A tyrosine on a strand, its broad ring lying beside a glycine-rich loop, marked the binding site on the Mor transcription activator domain-containing protein from Gallionellaceae. The design made against it was a helical minibinder of 84 residues. All structures and binding effects described here came from computation rather than measurement.

Target: MNLTDDDLHLLPTSMQWLAKTIGLPAVLAMVKTHGGLAPVYVPVKVTPDHYLNRLIGIQAFTDLVAEYGGDTIEIAKCERAVKDLLYRQIRKEILDTTQEVLASRYGYTVRHIRNIVGDVVDDRQAGLF

Starting binder: SLSVKIIEKLLKMLEKVLAEAKRKGESDEVIFNIKQMMKTLEQYKNGKISLEIAHRNAESLKEQIDFPEALKVFKLAEKFFKQQ

Computed backbone of the complex, before any changes:
Amino acid sequence: MNLTDDDLHLLPTSMQWLAKTIGLPAVLAMVKTHGGLAPVYVPVKVTPDHYLNRLIGIQAFTDLVAEYGGDTIEIAKCERAVKDLLYRQIRKEILDTTQEVLASRYGYTVRHIRNIVGDVVDDRQAGLF
Amino acid sequence: SLSVKIIEKLLKMLEKVLAEAKRKGESDEVIFNIKQMMKTLEQYKNGKISLEIAHRNAESLKEQIDFPEALKVFKLAEKFFKQQ
Repeated sequence: MNLTDDDLHLLPTSMQWLAKTIGLPAVLAMVKTHGGLAPVYVPVKVTPDHYLNRLIGIQAFTDLVAEYGGDTIEIAKCERAVKDLLYRQIRKEILDTTQEVLASRYGYTVRHIRNIVGDVVDDRQAGLF
Repeated sequence: SLSVKIIEKLLKMLEKVLAEAKRKGESDEVIFNIKQMMKTLEQYKNGKISLEIAHRNAESLKEQIDFPEALKVFKLAEKFFKQQ
């Protein structure tokens, strides 16, 4: 599911563009490490040994370099807002897939996914009977 | 004060590391991160940022830096902030 401007309105404008570029899981990782701290220099090339590969994964790092390579970016202190949006995205996605698929997709435990989506799953199971 | 003298020594070491990075043709990222550590030390010395922010910046920069000569000084700077 692609992010929309309506979904992202809780974020500062620069963070909205970052989320569209690298996705909410990667933005959350960036905010946890860099939120409200010194600007981040984005390298001009993707290299496997760069800390950003470890922090946000190779696909998000590649997308970051393509959009921001050679620039510096400021990461806002907005962890709660990013997490709320990520959980909203997950709650939408459970309607079309399983907790196990989402756990793998987002790198969470199945228990954590259940905590995010438990009321949605309960309603769906009730509807089956 | 002793803290100001230590900061000034760290800044002097970073100036030498910056010059060495430039001579060795280190990346713009390495150059940027050395300058960010210098800025963090100056801002702390001048009361522009809190100890907490200075320490977190130093820790983050230490984890990012990909130049061994700079890493040695970044470790000293982080230790200095941790001991304040």

The binder's second helix brought Asp28, Glu29 and Phe32 against that tyrosine, the target's Tyr41. Its third helix set Arg56, Asn57 and Gln64 against the target's Leu37, Ala38 and Tyr51, respectively. Each variant was made from the best design so far, the parent, and compared with it.

## Position 29

Leucine in place of the binder's Glu29 ranked far worse. The glutamate had rested against the target's Tyr41 and His50 and hydrogen-bonded to the histidine. Leucine cannot form that bond, which may be part of why the variant had no reliable modelled placement.

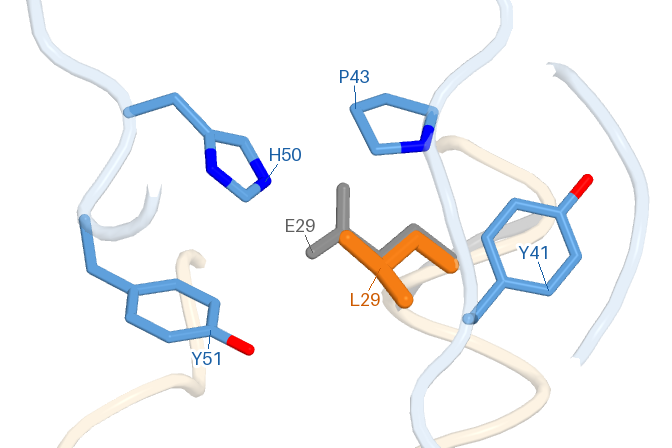
Leucine in place of Glu29, overlaid on the parent's pose near Tyr41, His50 and Tyr51, with the old side chain gray, the new one orange and target residues blue. Only one of the repeated predictions is pictured each time, with dashes for its possible hydrogen bonds; the text goes by what most predictions agree on, which may be fewer bonds.

## Position 75

Glutamate in place of the binder's Lys75 was predicted to be harmless, ranking about level with the parent. Neither side chain, on the fourth helix, kept up any contact with the target, so the charge reversal probably went unfelt. The parent was retained.

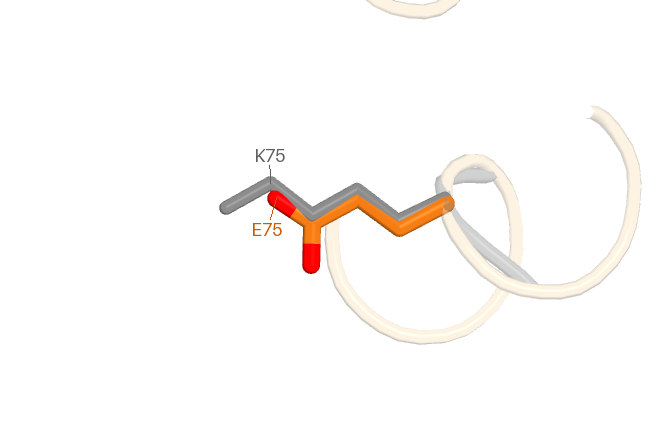
Glutamate in place of Lys75, with no target residue near enough to draw.

## Positions 32 and 57

With tyrosine in place of the binder's Phe32 and glutamine in place of Asn57, computed binding went up. Phenylalanine had lain against the target's Pro39, Tyr41 and Thr72. Tyrosine kept the latter two contacts and hydrogen-bonded to the Pro39 backbone. Glutamine preserved asparagine's bond to the Ala38 backbone and, being longer, also leaned on Leu37.

Nearby, the binder's Arg56 gained a hydrogen bond to the target's Gly35 backbone, and Ser60 gained one to His34. Neither substitution could be credited alone, and both passed into the new parent.

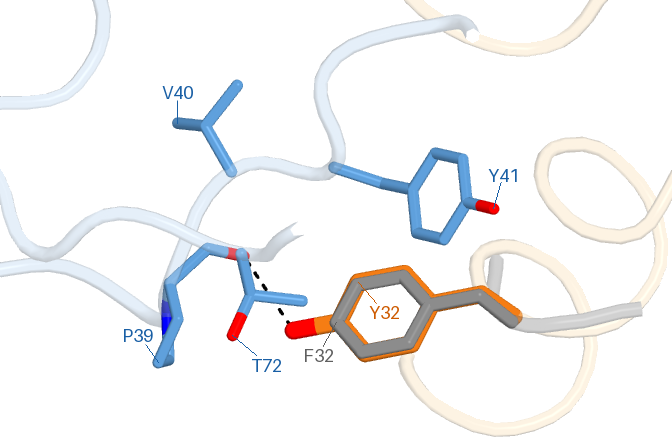
Tyrosine in place of Phe32, beside the target's Pro39, Val40, Tyr41 and Thr72.

## Position 29

Aspartate in place of the binder's Glu29 was predicted to impair binding severely. The complex could no longer be modelled with confidence. Aspartate keeps the charge but is one carbon shorter, so it probably could not both lie along the target's Tyr41 and reach His50.

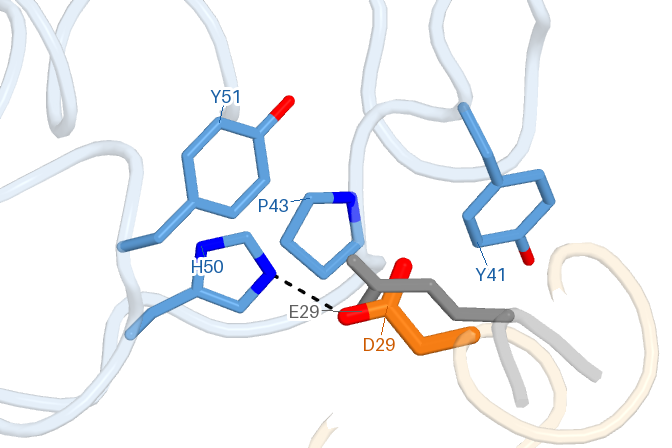
Aspartate in place of Glu29, near the target's Tyr41, Pro43, His50 and Tyr51.

## Position 28

Threonine in place of the binder's Asp28 was expected to give a weaker binder. Both residues touched the target's Tyr41, so the contacts did not explain the decline.

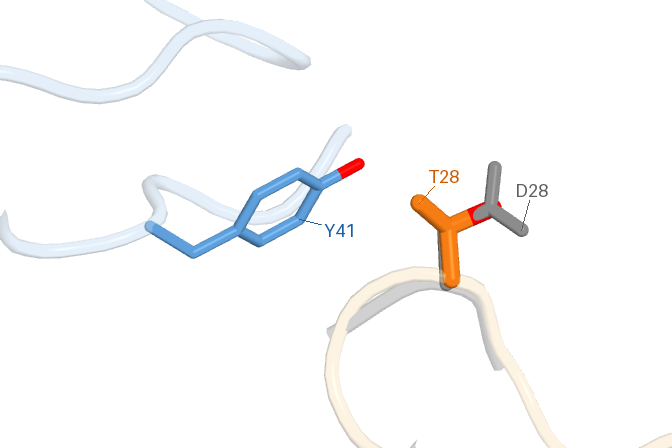
Threonine in place of Asp28, beside the target's Tyr41.

## Position 56

Lysine in place of the binder's Arg56 ranked worse. It still lay against the target's Leu37 but lost the hydrogen bond to the Gly35 backbone. Positive charge alone was apparently insufficient, since arginine's longer reach and broad guanidinium group may suit a backbone carbonyl better.

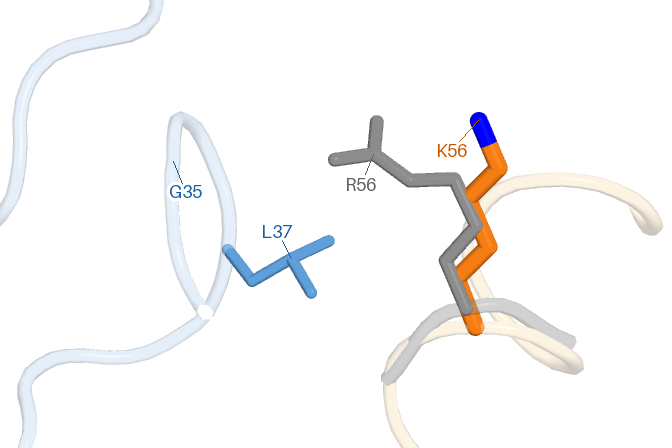
Lysine in place of Arg56, with the target's Gly35 and Leu37.

## Position 60

Tryptophan in place of the binder's Ser60 sent computed binding sharply down. Serine had hydrogen-bonded to the target's His34, whereas the variant found no dependable docking position. A small residue this close to the target probably left too little room for an indole ring.

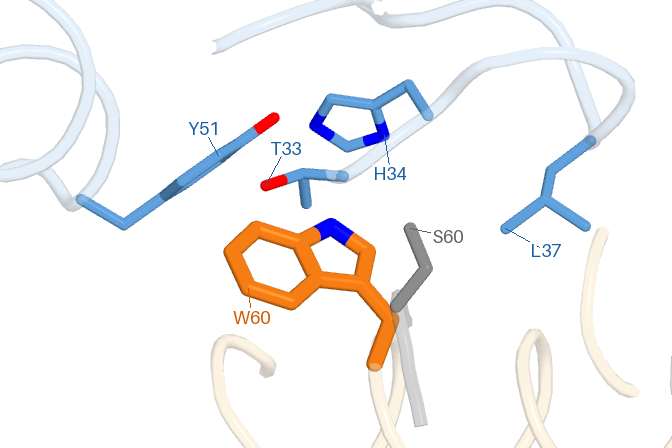
Tryptophan in place of Ser60, near the target's Thr33, His34, Leu37 and Tyr51.

## Positions 32 and 56

Phenylalanine in place of the binder's Tyr32, with glutamate in place of Arg56, was predicted to be very harmful, and the binding geometry became uncertain. The pair removed the groups that bonded to the target's Pro39 and Gly35 backbones. The starting design had docked with phenylalanine, so suspicion fell on glutamate, which cannot donate a bond to a carbonyl, but the effects were not separated.

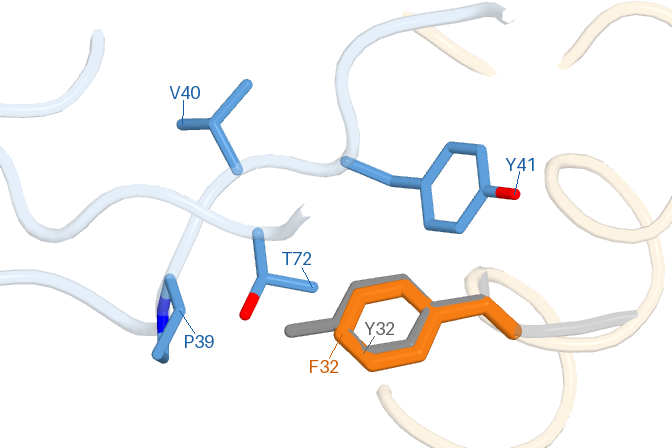
Phenylalanine in place of Tyr32, overlaid on the parent's pose by the target's Pro39, Val40, Tyr41 and Thr72.

## Positions 56 and 63

Methionine in place of the binder's Arg56 and aspartate in place of Glu63 together ranked far worse, yielding no trustworthy complex. Methionine might cover the target's Leu37 but could not replace arginine's bond to Gly35. Glu63 had only grazed the target's Tyr51, making position 56 the likelier, though unproven, cause.

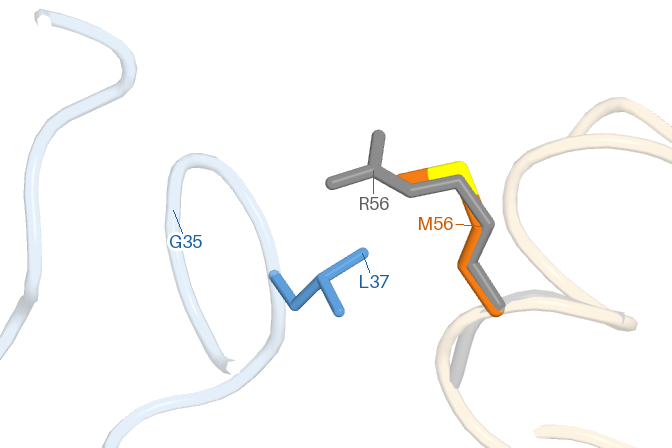
Methionine in place of Arg56, overlaid on the parent's pose by the target's Gly35 and Leu37.

## Positions 32 and 36

The variant with phenylalanine in place of the binder's Tyr32 and leucine in place of Gln36 was expected to be a much weaker binder. Its position on the target was unresolved. It lacked the hydroxyl that bonded to the target's Pro39, and a polar side chain that had brushed Ala38 became hydrophobic. Either change could have contributed.

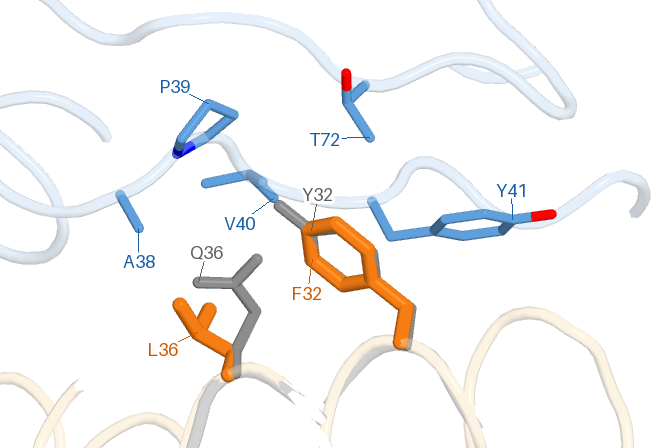
Phenylalanine in place of Tyr32 and leucine in place of Gln36, near the target's Ala38, Pro39, Tyr41 and Thr72.

## Position 29

Leucine in place of the binder's Glu29, now in the parent carrying Tyr32 and Gln57, again ranked far worse. No convincing arrangement emerged. The hydrogen bonds gained elsewhere apparently could not make up for glutamate's fit against the target's Tyr41 and His50.

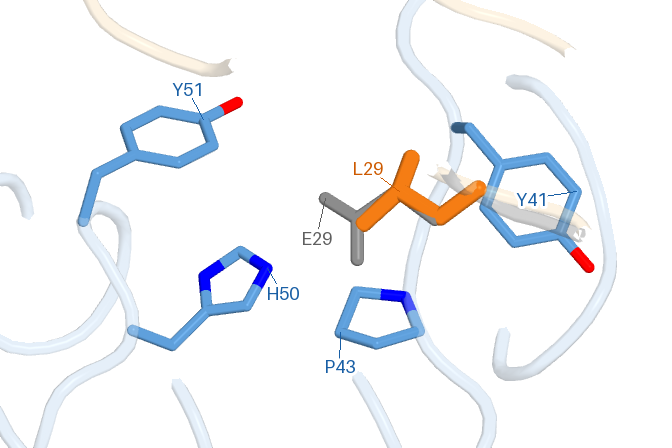
Leucine in place of Glu29, overlaid on the parent's pose by the target's Tyr41, Pro43, His50 and Tyr51.

## Position 57

Leucine in place of the binder's Gln57 was predicted to impair binding greatly, leaving the docking in doubt. Glutamine had touched the target's Leu37 while bonding to the Ala38 backbone. Asparagine had made that bond too, suggesting that the amide mattered more than added hydrophobic surface.

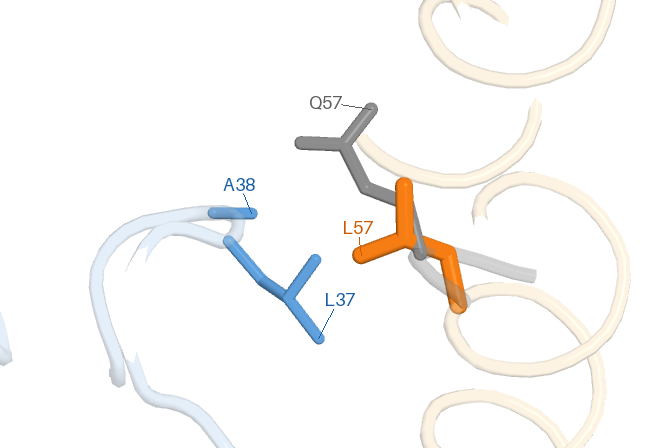
Leucine in place of Gln57, with the target's Leu37 and Ala38.

## Position 56

Computed binding went down steeply with valine in place of the binder's Arg56. The variant could not be placed reliably. Short, branched valine cannot bond to the target's Gly35 and probably also fell short of Leu37, which lysine had still reached.

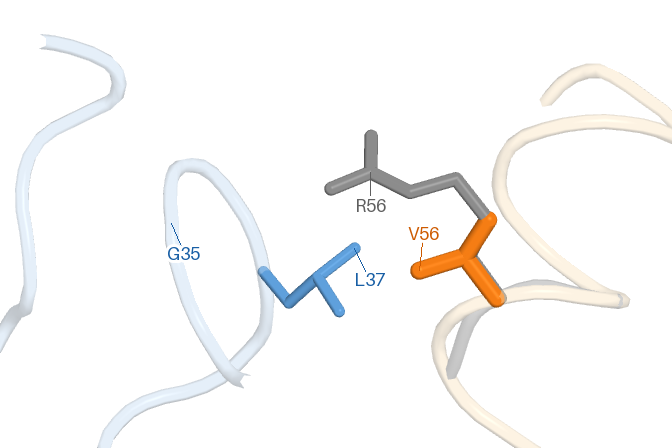
Valine in place of Arg56, overlaid on the parent's pose by the target's Gly35 and Leu37.

## Positions 29 and 60

Phenylalanine in place of the binder's Glu29, with asparagine in place of Ser60, was predicted to be harmful. The ring lay against the target's Tyr41, His50 and Tyr51, without glutamate's hydrogen bond. Asparagine bonded to the Thr33 backbone instead of His34.

The binder's Gln36 settled against the target's Ala38, but Arg56 lost its bond to Gly35 and Gln64 left His34. Aromatic packing may have preserved a docking that leucine and aspartate could not, yet the pair seemed to give up more than it gained.

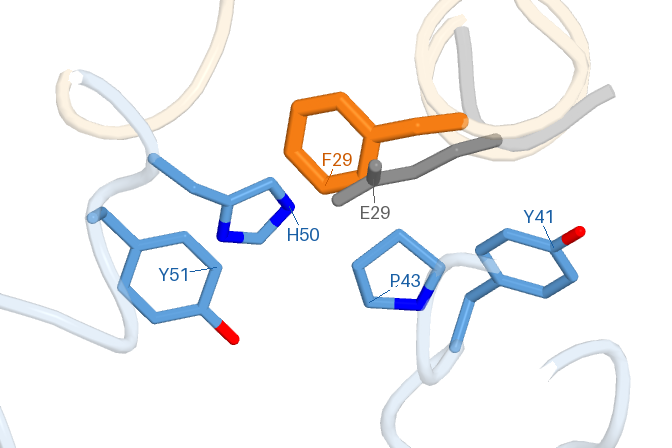
Phenylalanine in place of Glu29, among the target's Tyr41, Pro43, His50 and Tyr51.

## Positions 32 and 53

Isoleucine in place of the binder's Tyr32 and tryptophan in place of Ile53 ranked far worse, with no well-defined complex. The first removed both the ring against the target's Tyr41 and the bond to Pro39. The second added bulk where isoleucine had touched Leu37. Their separate costs remained unknown.

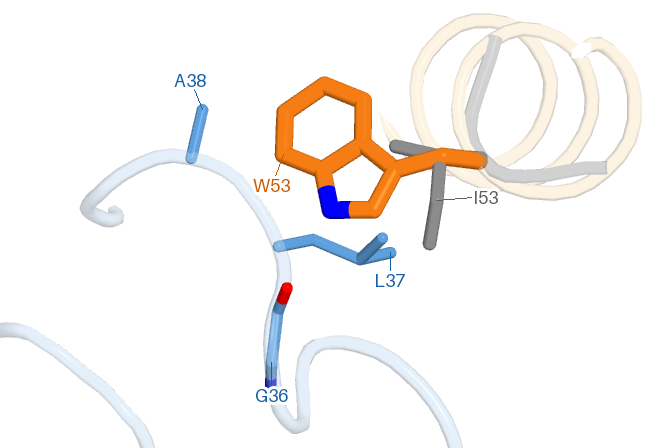
Tryptophan in place of Ile53, overlaid on the parent's pose by the target's Gly36, Leu37 and Ala38.

## Position 53

Tyrosine in place of the binder's Ile53 was predicted to improve binding. It kept isoleucine's contact with the target's Leu37 and added a hydrogen bond to the Ala38 backbone. Loops often leave backbone groups unpaired, and a ring tipped with a hydroxyl seemed well suited to reaching one. This variant became the parent.

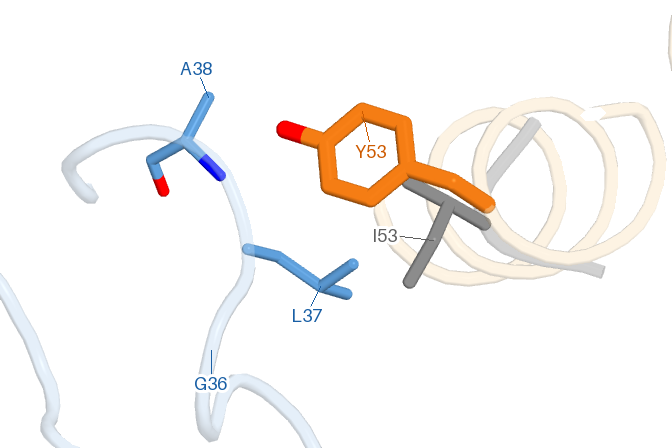
Tyrosine in place of Ile53, beside the target's Gly36, Leu37 and Ala38.

## Position 63

Methionine in place of the binder's Glu63 was expected to make a stronger binder. Where glutamate had only skimmed the target's Tyr51, methionine nestled against both Tyr51 and Thr33, and the binder's Gln57 regained contact with Leu37. A flexible, nonpolar chain probably covered this patch without the cost of burying a charge. The substitution was kept.

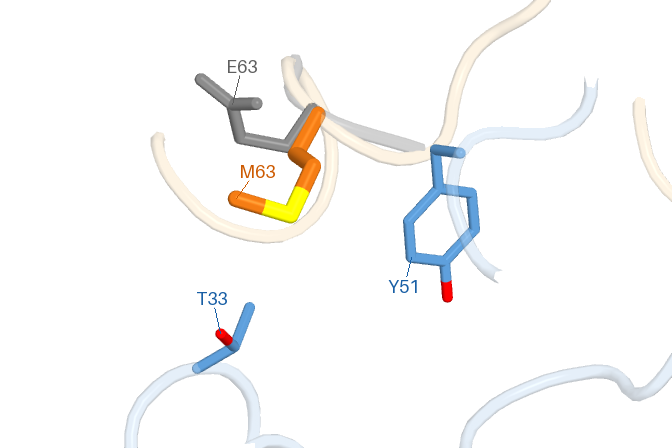
Methionine in place of Glu63, with the target's Thr33 and Tyr51.

## What the predictions favored

The best design combined Tyr32, Tyr53, Gln57 and Met63. It ranked far better than the start, and its interface was predicted with confidence.

Final binder: SLSVKIIEKLLKMLEKVLAEAKRKGESDEVIYNIKQMMKTLEQYKNGKISLEYAHRQAESLKMQIDFPEALKVFKLAEKFFKQQ

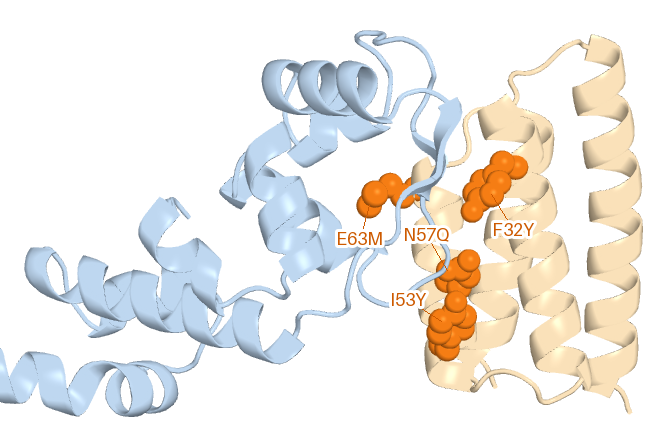
The final complex, with the target pale blue, the binder pale orange and side chains that differ from the start as orange spheres.

Along the target's loop, the predictions favored side chains that combined packing with a hydrogen bond to the backbone. The binder's Tyr53, Arg56 and Gln57 all lay against the target's Leu37, with arginine bonding to Gly35 and the other two to Ala38. The binder's Tyr32 followed the same pattern, resting on Tyr41 and Thr72 while bonding to Pro39.

Around that loop, the predictions favored glutamate at binder position 29, long enough to lie on the target's Tyr41 and bond to His50, and a small serine at 60 for His34. Methionine at 63 suited the target's Thr33 and Tyr51, alongside the binder's Gln64, which touched His34 and Tyr51.

The changes to avoid, by these predictions, were shortening Glu29 or Arg56, putting threonine at 28, adding bulk at 60, and trading the hydrogen-bonding groups at 29, 56 or 57 for purely hydrophobic side chains. Losing Tyr32 also looked unfavorable, although it was only ever replaced alongside another substitution.